A nanobody against a basic patch of Tubby C 2

A phenylalanine sat in a loop crowded with lysine and arginine, a greasy foothold on a positively charged surface. That surface belonged to Tubby C 2, a Staphylococcaceae protein shown here possibly as a single domain, and the binder was a nanobody. Every structure and binding outcome below was predicted, and nothing was measured.

Target: MRHYYWELDKRHNKRNVYITDEADNRIGEVKLSNEAGFDEKNSYTFTFKDNDTYFLGLKKRRFKDMNVARYRMIFRGEKFKLRERKIHNIMNFRVDGIINETLYVFKENATGVVEMIKNNTIIGRITDDEIVLNDNAERYEISVLIMMYFMFKLYKREDIPLKKYL

Starting nanobody: EVQLVESGGGLVQPGGSLRLSCAASGFTFDDYSMAWFRQAPGKEREFVAESVRGDEANYGASVVGRFTMSRDDSKNTVYLQMNSLRAEDTAVYYCAALDWDDDDPNKDYWGQGTLVTVSS

Backbone model:
Amino acid sequence: MRHYYWELDKRHNKRNVYITDEADNRIGEVKLSNEAGFDEKNSYTFTFKDNDTYFLGLKKRRFKDMNVARYRMIFRGEKFKLRERKIHNIMNFRVDGIINETLYVFKENATGVVEMIKNNTIIGRITDDEIVLNDNAERYEISVLIMMYFMFKLYKREDIPLKKYL
Amino acid sequence: EVQLVESGGGLVQPGGSLRLSCAASGFTFDDYSMAWFRQAPGKEREFVAESVRGDEANYGASVVGRFTMSRDDSKNTVYLQMNSLRAEDTAVYYCAALDWDDDDPNKDYWGQGTLVTVSS
């Protein structure tokens, strides 16, 4: 298991949200992203140190009162769909999607922790304090878990202290 | 050719019920959000209900608790059961297959509508 942490940088005229590894090395940065067709306050990029960039955005509603959240993951010129699931008798956050022909599920567990599930196997989790992933997690898997946490917080209608820095 | 054909509209008294049907041909529901919309004279088109495969239906605030959307995939048909009807439910009701993937209005399909009149 690899552990990653949130790091806030409050420099003059800048606000940044970084992700660090266990050795306190920055691996990348979260930013808000303004793309056509997406909610500008709830769409993000994660950029690794070598400028490899991953996008996760909340699609704008097509019609008033249509409330099923739809998301798009974009990297290397490819687009992948994810959406909120509304399953009978389940009131917890759940988002499903296929990325690179693989099924991913992001769901809140009984303790309020968001789990990332790959083909029915938990491969990671994320909280306010830490981000945990399998040792062999791919860059897009790291990126989507980090950015999906902001979508989870939106679903919960919770203020995100980290979002102040975006 | 894709077709959506609504039926079941008519005149009904307040408090009554109607069941609308929408038969689809020329595609399968796999890649679409199937939905009901309505439009009253002089008003904008209003979302009524949505069915996405595998999920519970989602409803507009003005109809939740009174209307129930369902689907029969073997018949390629969606239904709208309308109960406790009110005068303000008077509208032309449209069935739609909305492109969920690309948000391209040119990939959406709309039926021609069925009139529901709620009047004493």

Numbering is sequential along each chain rather than by an antibody scheme. At the start, the binder's Phe37, Leu98 and Trp110 met that phenylalanine, the target's Phe63, while its Phe47 covered the target's Asp65 and Met66. Acidic residues in the binder's CDR2 and CDR3 loops paired with basic ones on the target. Each mutant was made from, and compared with, the best design so far, called the working design.

The first mutant combined V52W and D99N. The binder's Val52 had rested against the target's Arg83, and Asp99 had grazed its Arg62. Following these replacements, the binder was predicted to bind more tightly, and both were kept. Trp52 reached Arg85 as well as Arg83, while Asn99 stayed marginal. A broad ring suits arginine's flat end, though neither replacement was tested alone.

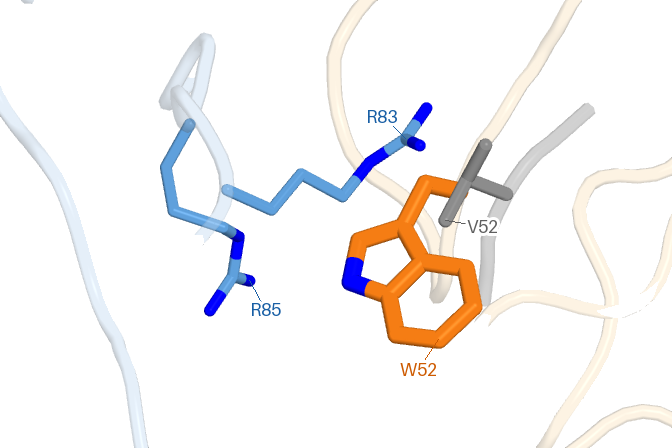
V52W beside the target's Arg83 and Arg85, with the old side chain gray, the new one orange and target residues blue. Throughout, dashed lines are the polar contacts of just the one model drawn; the discussion ignores those that don't recur across predictions.

Next came E50I with D103N. Glu50 had touched the target's Met66 and paired with Arg83, and Asp103 had paired with Lys59 and Arg70. In the computational screen, this combination was predicted to weaken binding greatly. Ile50 hardly reached Met66, and Asn103 made hydrogen bonds in place of salt bridges. Losing acids from a basic site probably hurt, but the blame could not be divided.

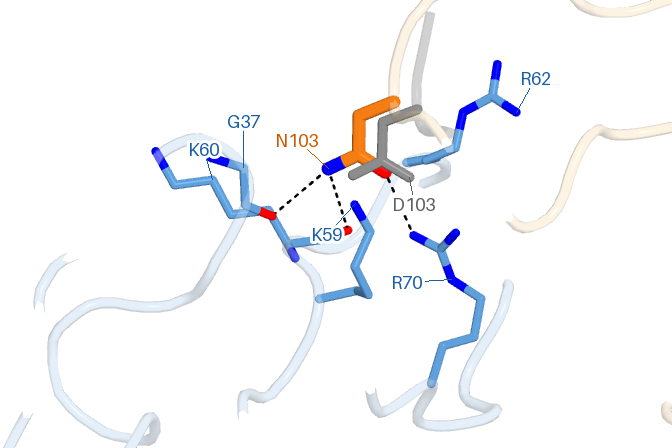
D103N near the target's Lys59, Arg62 and Arg70, with the old binder overlaid on the new pose.

N106D changed a CDR3 residue with no lasting target contact. Carrying it, the binder was expected to attach about as firmly, and the working design stood. Asp106 found no partner either, suggesting that extra negative charge did little unless well placed.

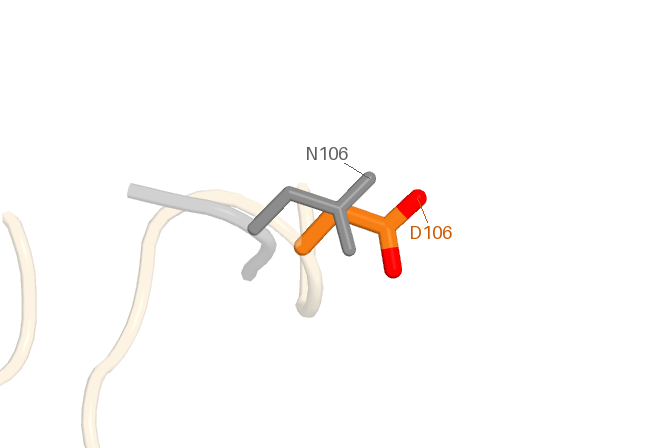
N106D, with no target residue close enough to draw.

D55N was paired with N99Q. Asp55 had formed a salt bridge with the target's Arg85 and a hydrogen bond to the Lys86 backbone, while Asn99 had grazed Arg62. By the model's reckoning, this mutant was a weaker binder. Asn55 only brushed Arg85, and the binder's Glu56 and Asn58 lost hydrogen bonds to Lys86. Gln99 remained marginal, making position 55 the likelier cause.

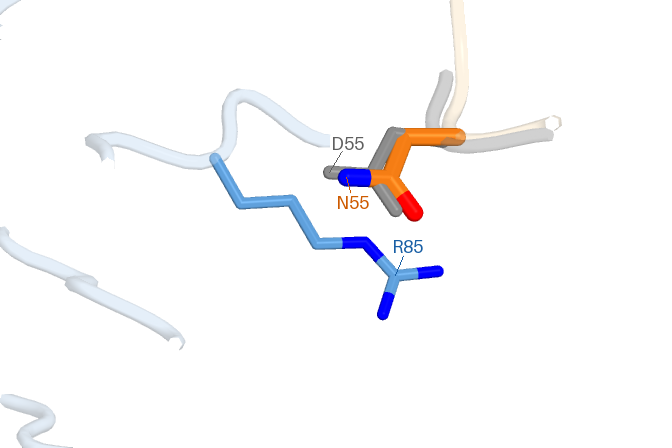
D55N beside the target's Arg85, with the old binder overlaid on the new pose.

D104E lengthened an acid that had no regular partner. Taken on its own, it appeared neutral for predicted binding and was set aside. Glu104 also stayed clear of the target, while salt bridges shuffled among neighboring binder aspartates, which could perhaps cover for one another.

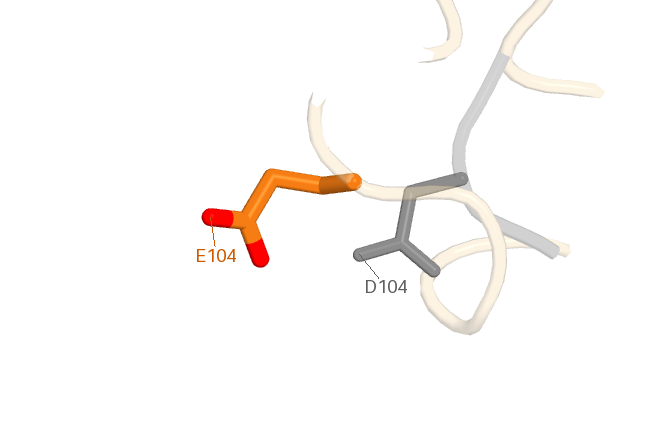
D104E, with no target residue within drawing range.

D102E replaced an aspartate that skimmed the target's Arg62. Following it, the binder was predicted to hold about as tightly, and Asp102 stayed. The glutamate brushed Arg62, Arg72 and Lys81, its extra reach apparently securing nothing firm.

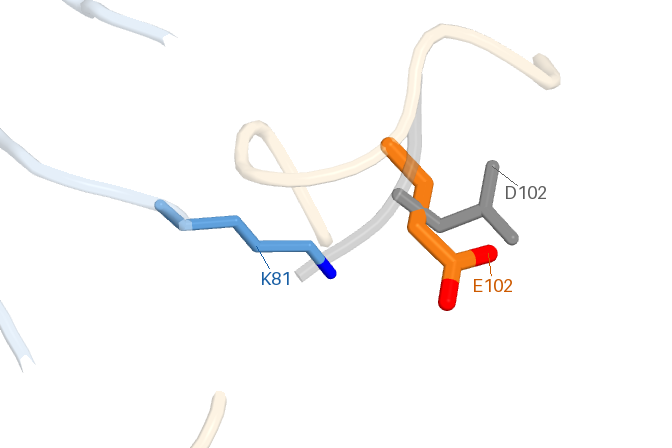
D102E near the target's Lys81.

D101N neutralized a residue lying against the target's Lys81. The screen predicted essentially unchanged binding, and it was not adopted. The similarly shaped Asn101 kept that contact, so charge seemed dispensable here.

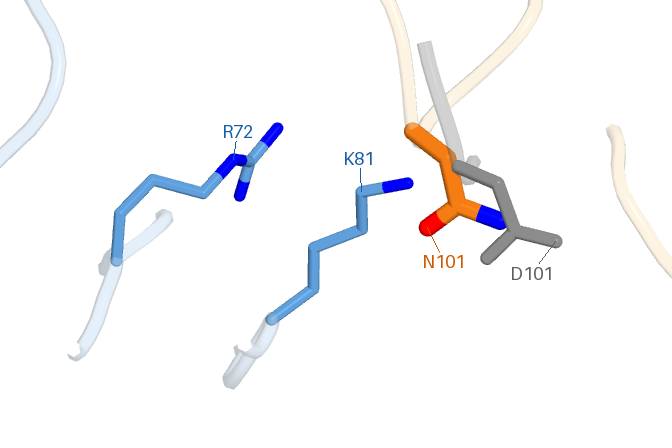
D101N beside the target's Arg72 and Lys81.

D103G came with D108E. Asp103 had formed salt bridges with the target's Lys59 and Arg70, and Asp108 with Arg62. Carrying both replacements, the binder was expected to attach less firmly. Glu108 preserved its bridge, but Gly103 lost contact, and the binder's Leu98 left Phe63. Glycine may have both removed a useful charge and loosened the loop, although its effect was not isolated.

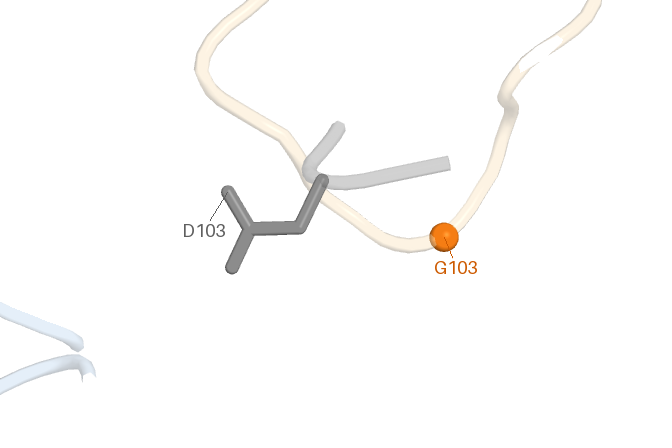
D103G, with the old binder overlaid on the new pose and no target residue close enough to draw.

P105L replaced a proline at the fringe of the target's Arg62. The model rated this mutant about as good a binder, so the working design remained. Leu105 made no persistent contact, and the proline's rigidity seemed inessential.

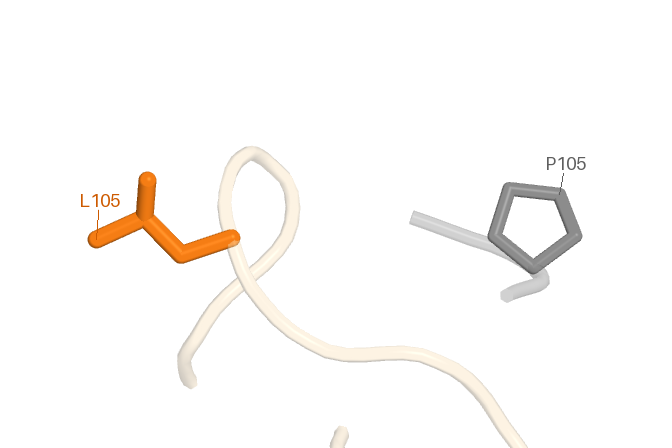
P105L, with the old binder overlaid on the new pose and no target residue in range.

L98V was combined with D104P. Leu98 had nestled against the target's Phe63 and Met66, while Asp104 lay free. Taken together, they appeared to disfavor binding in the prediction. The shorter Val98 only skimmed the hydrophobic pair, and the binder's Asp103 lost its bridge to Arg70. Poorer filling was a plausible cause, as was a loop constrained by proline.

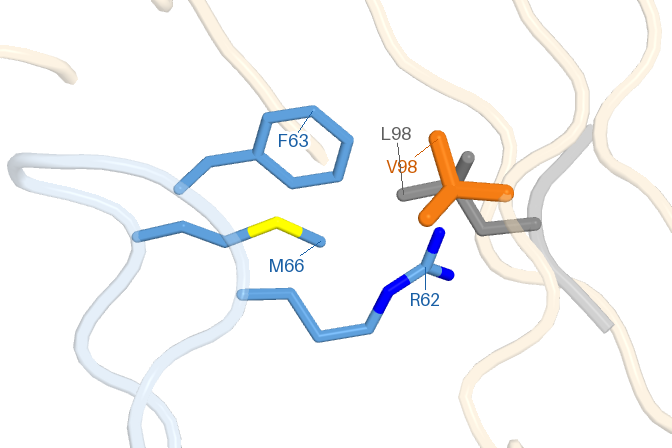
L98V beside the target's Arg62, Phe63 and Met66.

S33Q and D102P changed a serine hydrogen-bonded to the target's Arg83 and the aspartate near Arg62. Following both, predicted binding was about as tight, and neither was kept. Gln33 met Met66 and Pro102 leaned on Arg62, perhaps offsetting the lost links from binder positions 33 and 50 to Arg83.

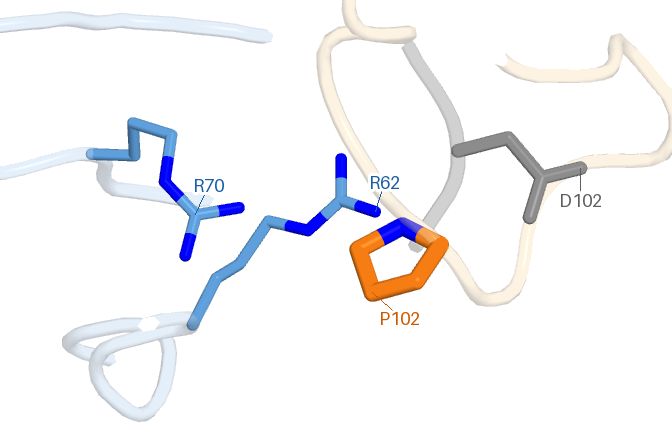
D102P near the target's Arg62 and Arg70, with the old binder overlaid on the new pose.

N58T replaced an asparagine that touched the target's Val68 and hydrogen-bonded to Lys86. In the screen, it was predicted to strengthen binding, and it joined the working design. Thr58 still touched both residues but now hydrogen-bonded to Asn67. Offering both a methyl and a hydroxyl, threonine probably suited this partly greasy, partly polar spot.

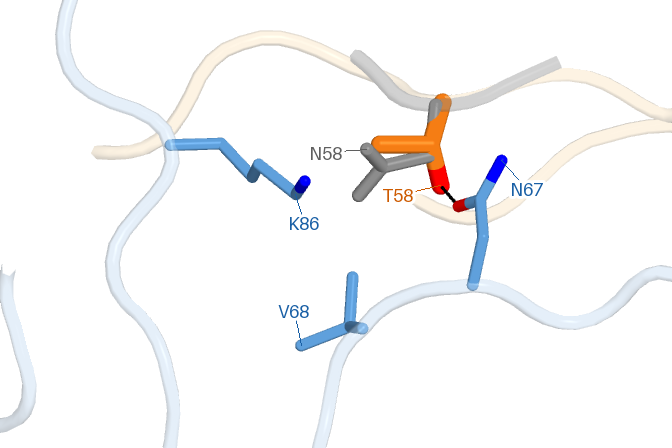
N58T among the target's Asn67, Val68 and Lys86.

D55N was then tried alone. Asp55 now paired with the target's Arg83 and Arg85 and still bonded to the Lys86 backbone. Carrying this replacement, the binder was expected to attach far less firmly. Asn55 lost those links and made only a hydrogen bond to the Glu84 backbone. Because the amide was nearly the same shape, the missing charge was the likely reason, consistent with the earlier D55N pairing.

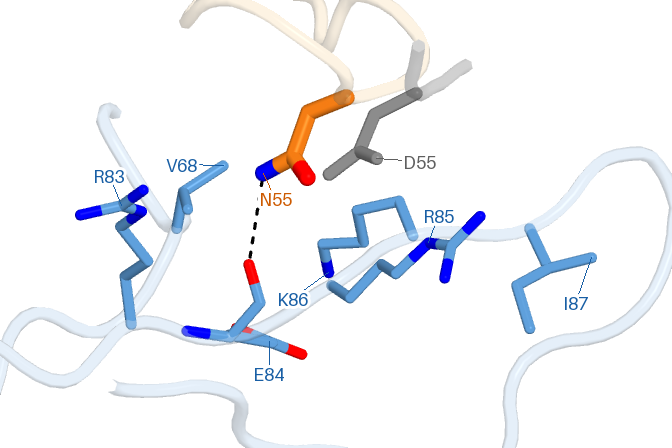
D55N beside the target's stretch from Arg83 to Ile87.

G54Q added a side chain where glycine had lightly touched the target's Arg85. By the model's reckoning, this mutant was a much weaker binder. Gln54 found no stable partner, the pose shifted, and the binder's Asp55 lost its hold on Arg85 and the Lys86 backbone. The turn may have needed glycine's small size or backbone freedom.

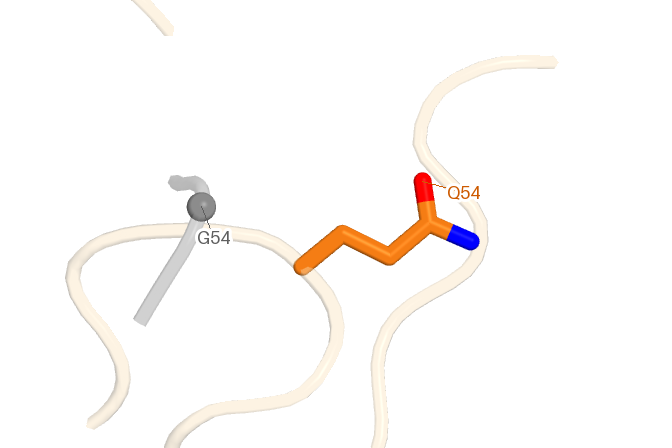
G54Q, with the old binder overlaid on the new pose and no target residue near enough to show.

D31Q accompanied E50K. Asp31 had paired with the target's Lys81, and Glu50 had lain against Met66. Taken together, they appeared to disfavor predicted binding severely. The model could not place the binder reliably, so no new contacts could be read. Removing one acid and reversing another plausibly made the binder a poor match for a positive surface.

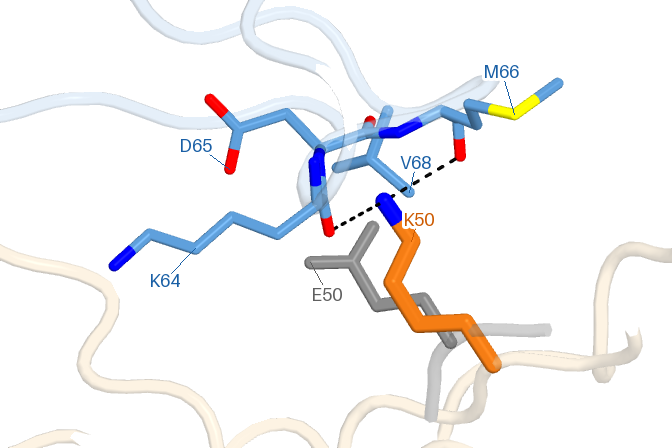
E50K near the target's Lys64, Asp65, Met66 and Val68.

D108K reversed the charge of the aspartate paired with the target's Arg62. Following it, the binder was predicted to bind about as tightly, and Asp108 was retained. Lys108 merely brushed Phe63, and contacts elsewhere in CDR3 rearranged. The salt bridge apparently contributed little or was readily compensated.

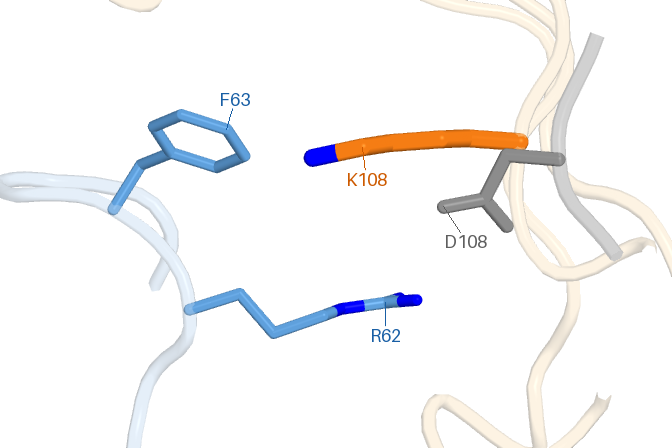
D108K beside the target's Arg62 and Phe63.

D108Y put an aromatic ring in place of that same partner of Arg62. The screen predicted stronger binding, and this mutant became the working design. Tyr108 lay against the target's Arg62 and Phe63, while the binder's Trp100 gained contact with Tyr71 and Arg72. Since either charge had served about equally at position 108, the gain probably came from the ring covering both neighbors.

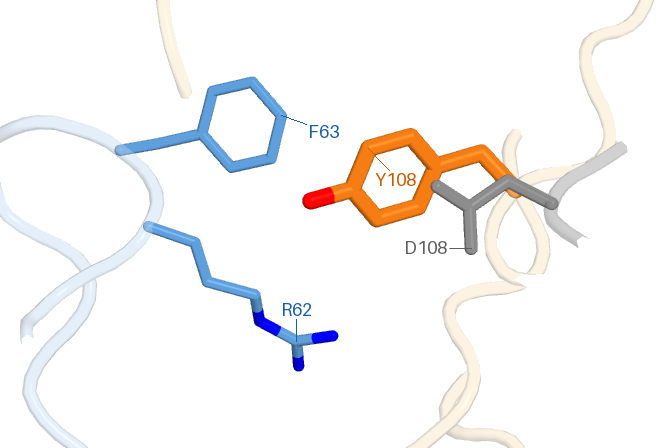
D108Y beside the target's Arg62 and Phe63.

E56P replaced a glutamate that hydrogen-bonded to the target's His88 and, backbone to backbone, to Lys86. Carrying it, the binder was expected to attach with similar firmness, and Glu56 stayed. Pro56 lost the hydrogen bonds but rested against both residues, which may have compensated.

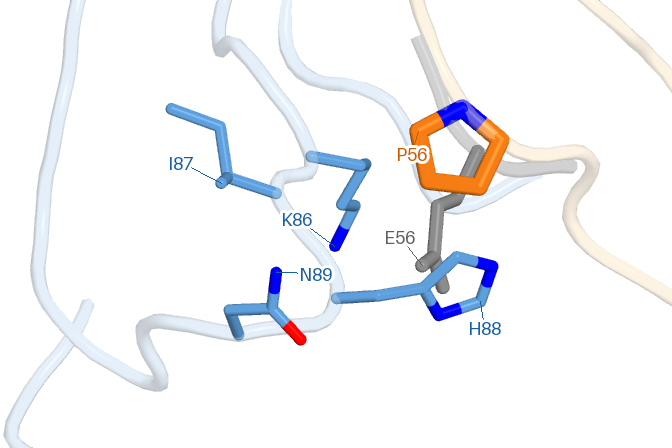
E56P beside the target's Lys86, Ile87, His88 and Asn89.

The best design overall carried V52W, N58T, D99N and D108Y. It was predicted to bind far better than the starting nanobody, with a confidently modelled interface.

Final nanobody: EVQLVESGGGLVQPGGSLRLSCAASGFTFDDYSMAWFRQAPGKEREFVAESWRGDEATYGASVVGRFTMSRDDSKNTVYLQMNSLRAEDTAVYYCAALNWDDDDPNKYYWGQGTLVTVSS

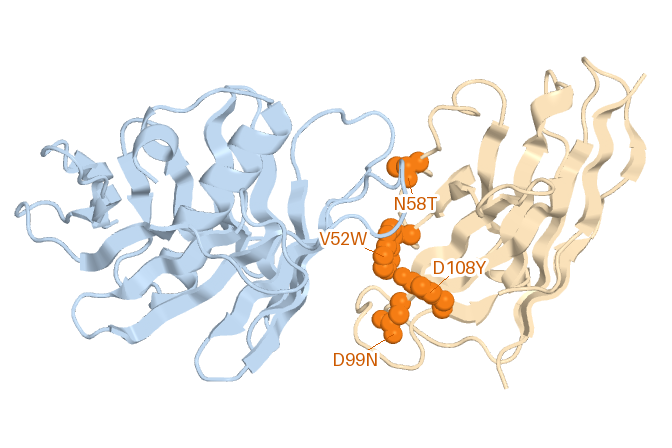
The final complex, with the target pale blue, the binder pale orange and the changed side chains as orange spheres.

The predictions favored well-placed acids combined with broad rings. The clearest need was the binder's Asp55, facing the target's Arg83 and Arg85, with glycine before it. Threonine suited binder position 58 beside the target's Val68 and Lys86, and tyrosine suited 108 over Arg62 and Phe63. Tryptophan at 52 and leucine at 98 were also favored, though only in paired tests. The binder's Phe37, Phe47 and Trp110 around the target's Phe63 and Met66, and its Trp100 among Arg70, Lys81 and Arg83, carried much of the interface but were never varied.

The predictions argued against neutralizing the binder's Asp55 or enlarging Gly54 and, less certainly, against shortening Leu98 or removing the acids at 31, 50 and 103. Binder positions 56, 101, 102 and 104 to 106 each tolerated a replacement without gain. Even on this basic target, negative charge seemed to help only in particular places, and a ring could outdo a salt bridge.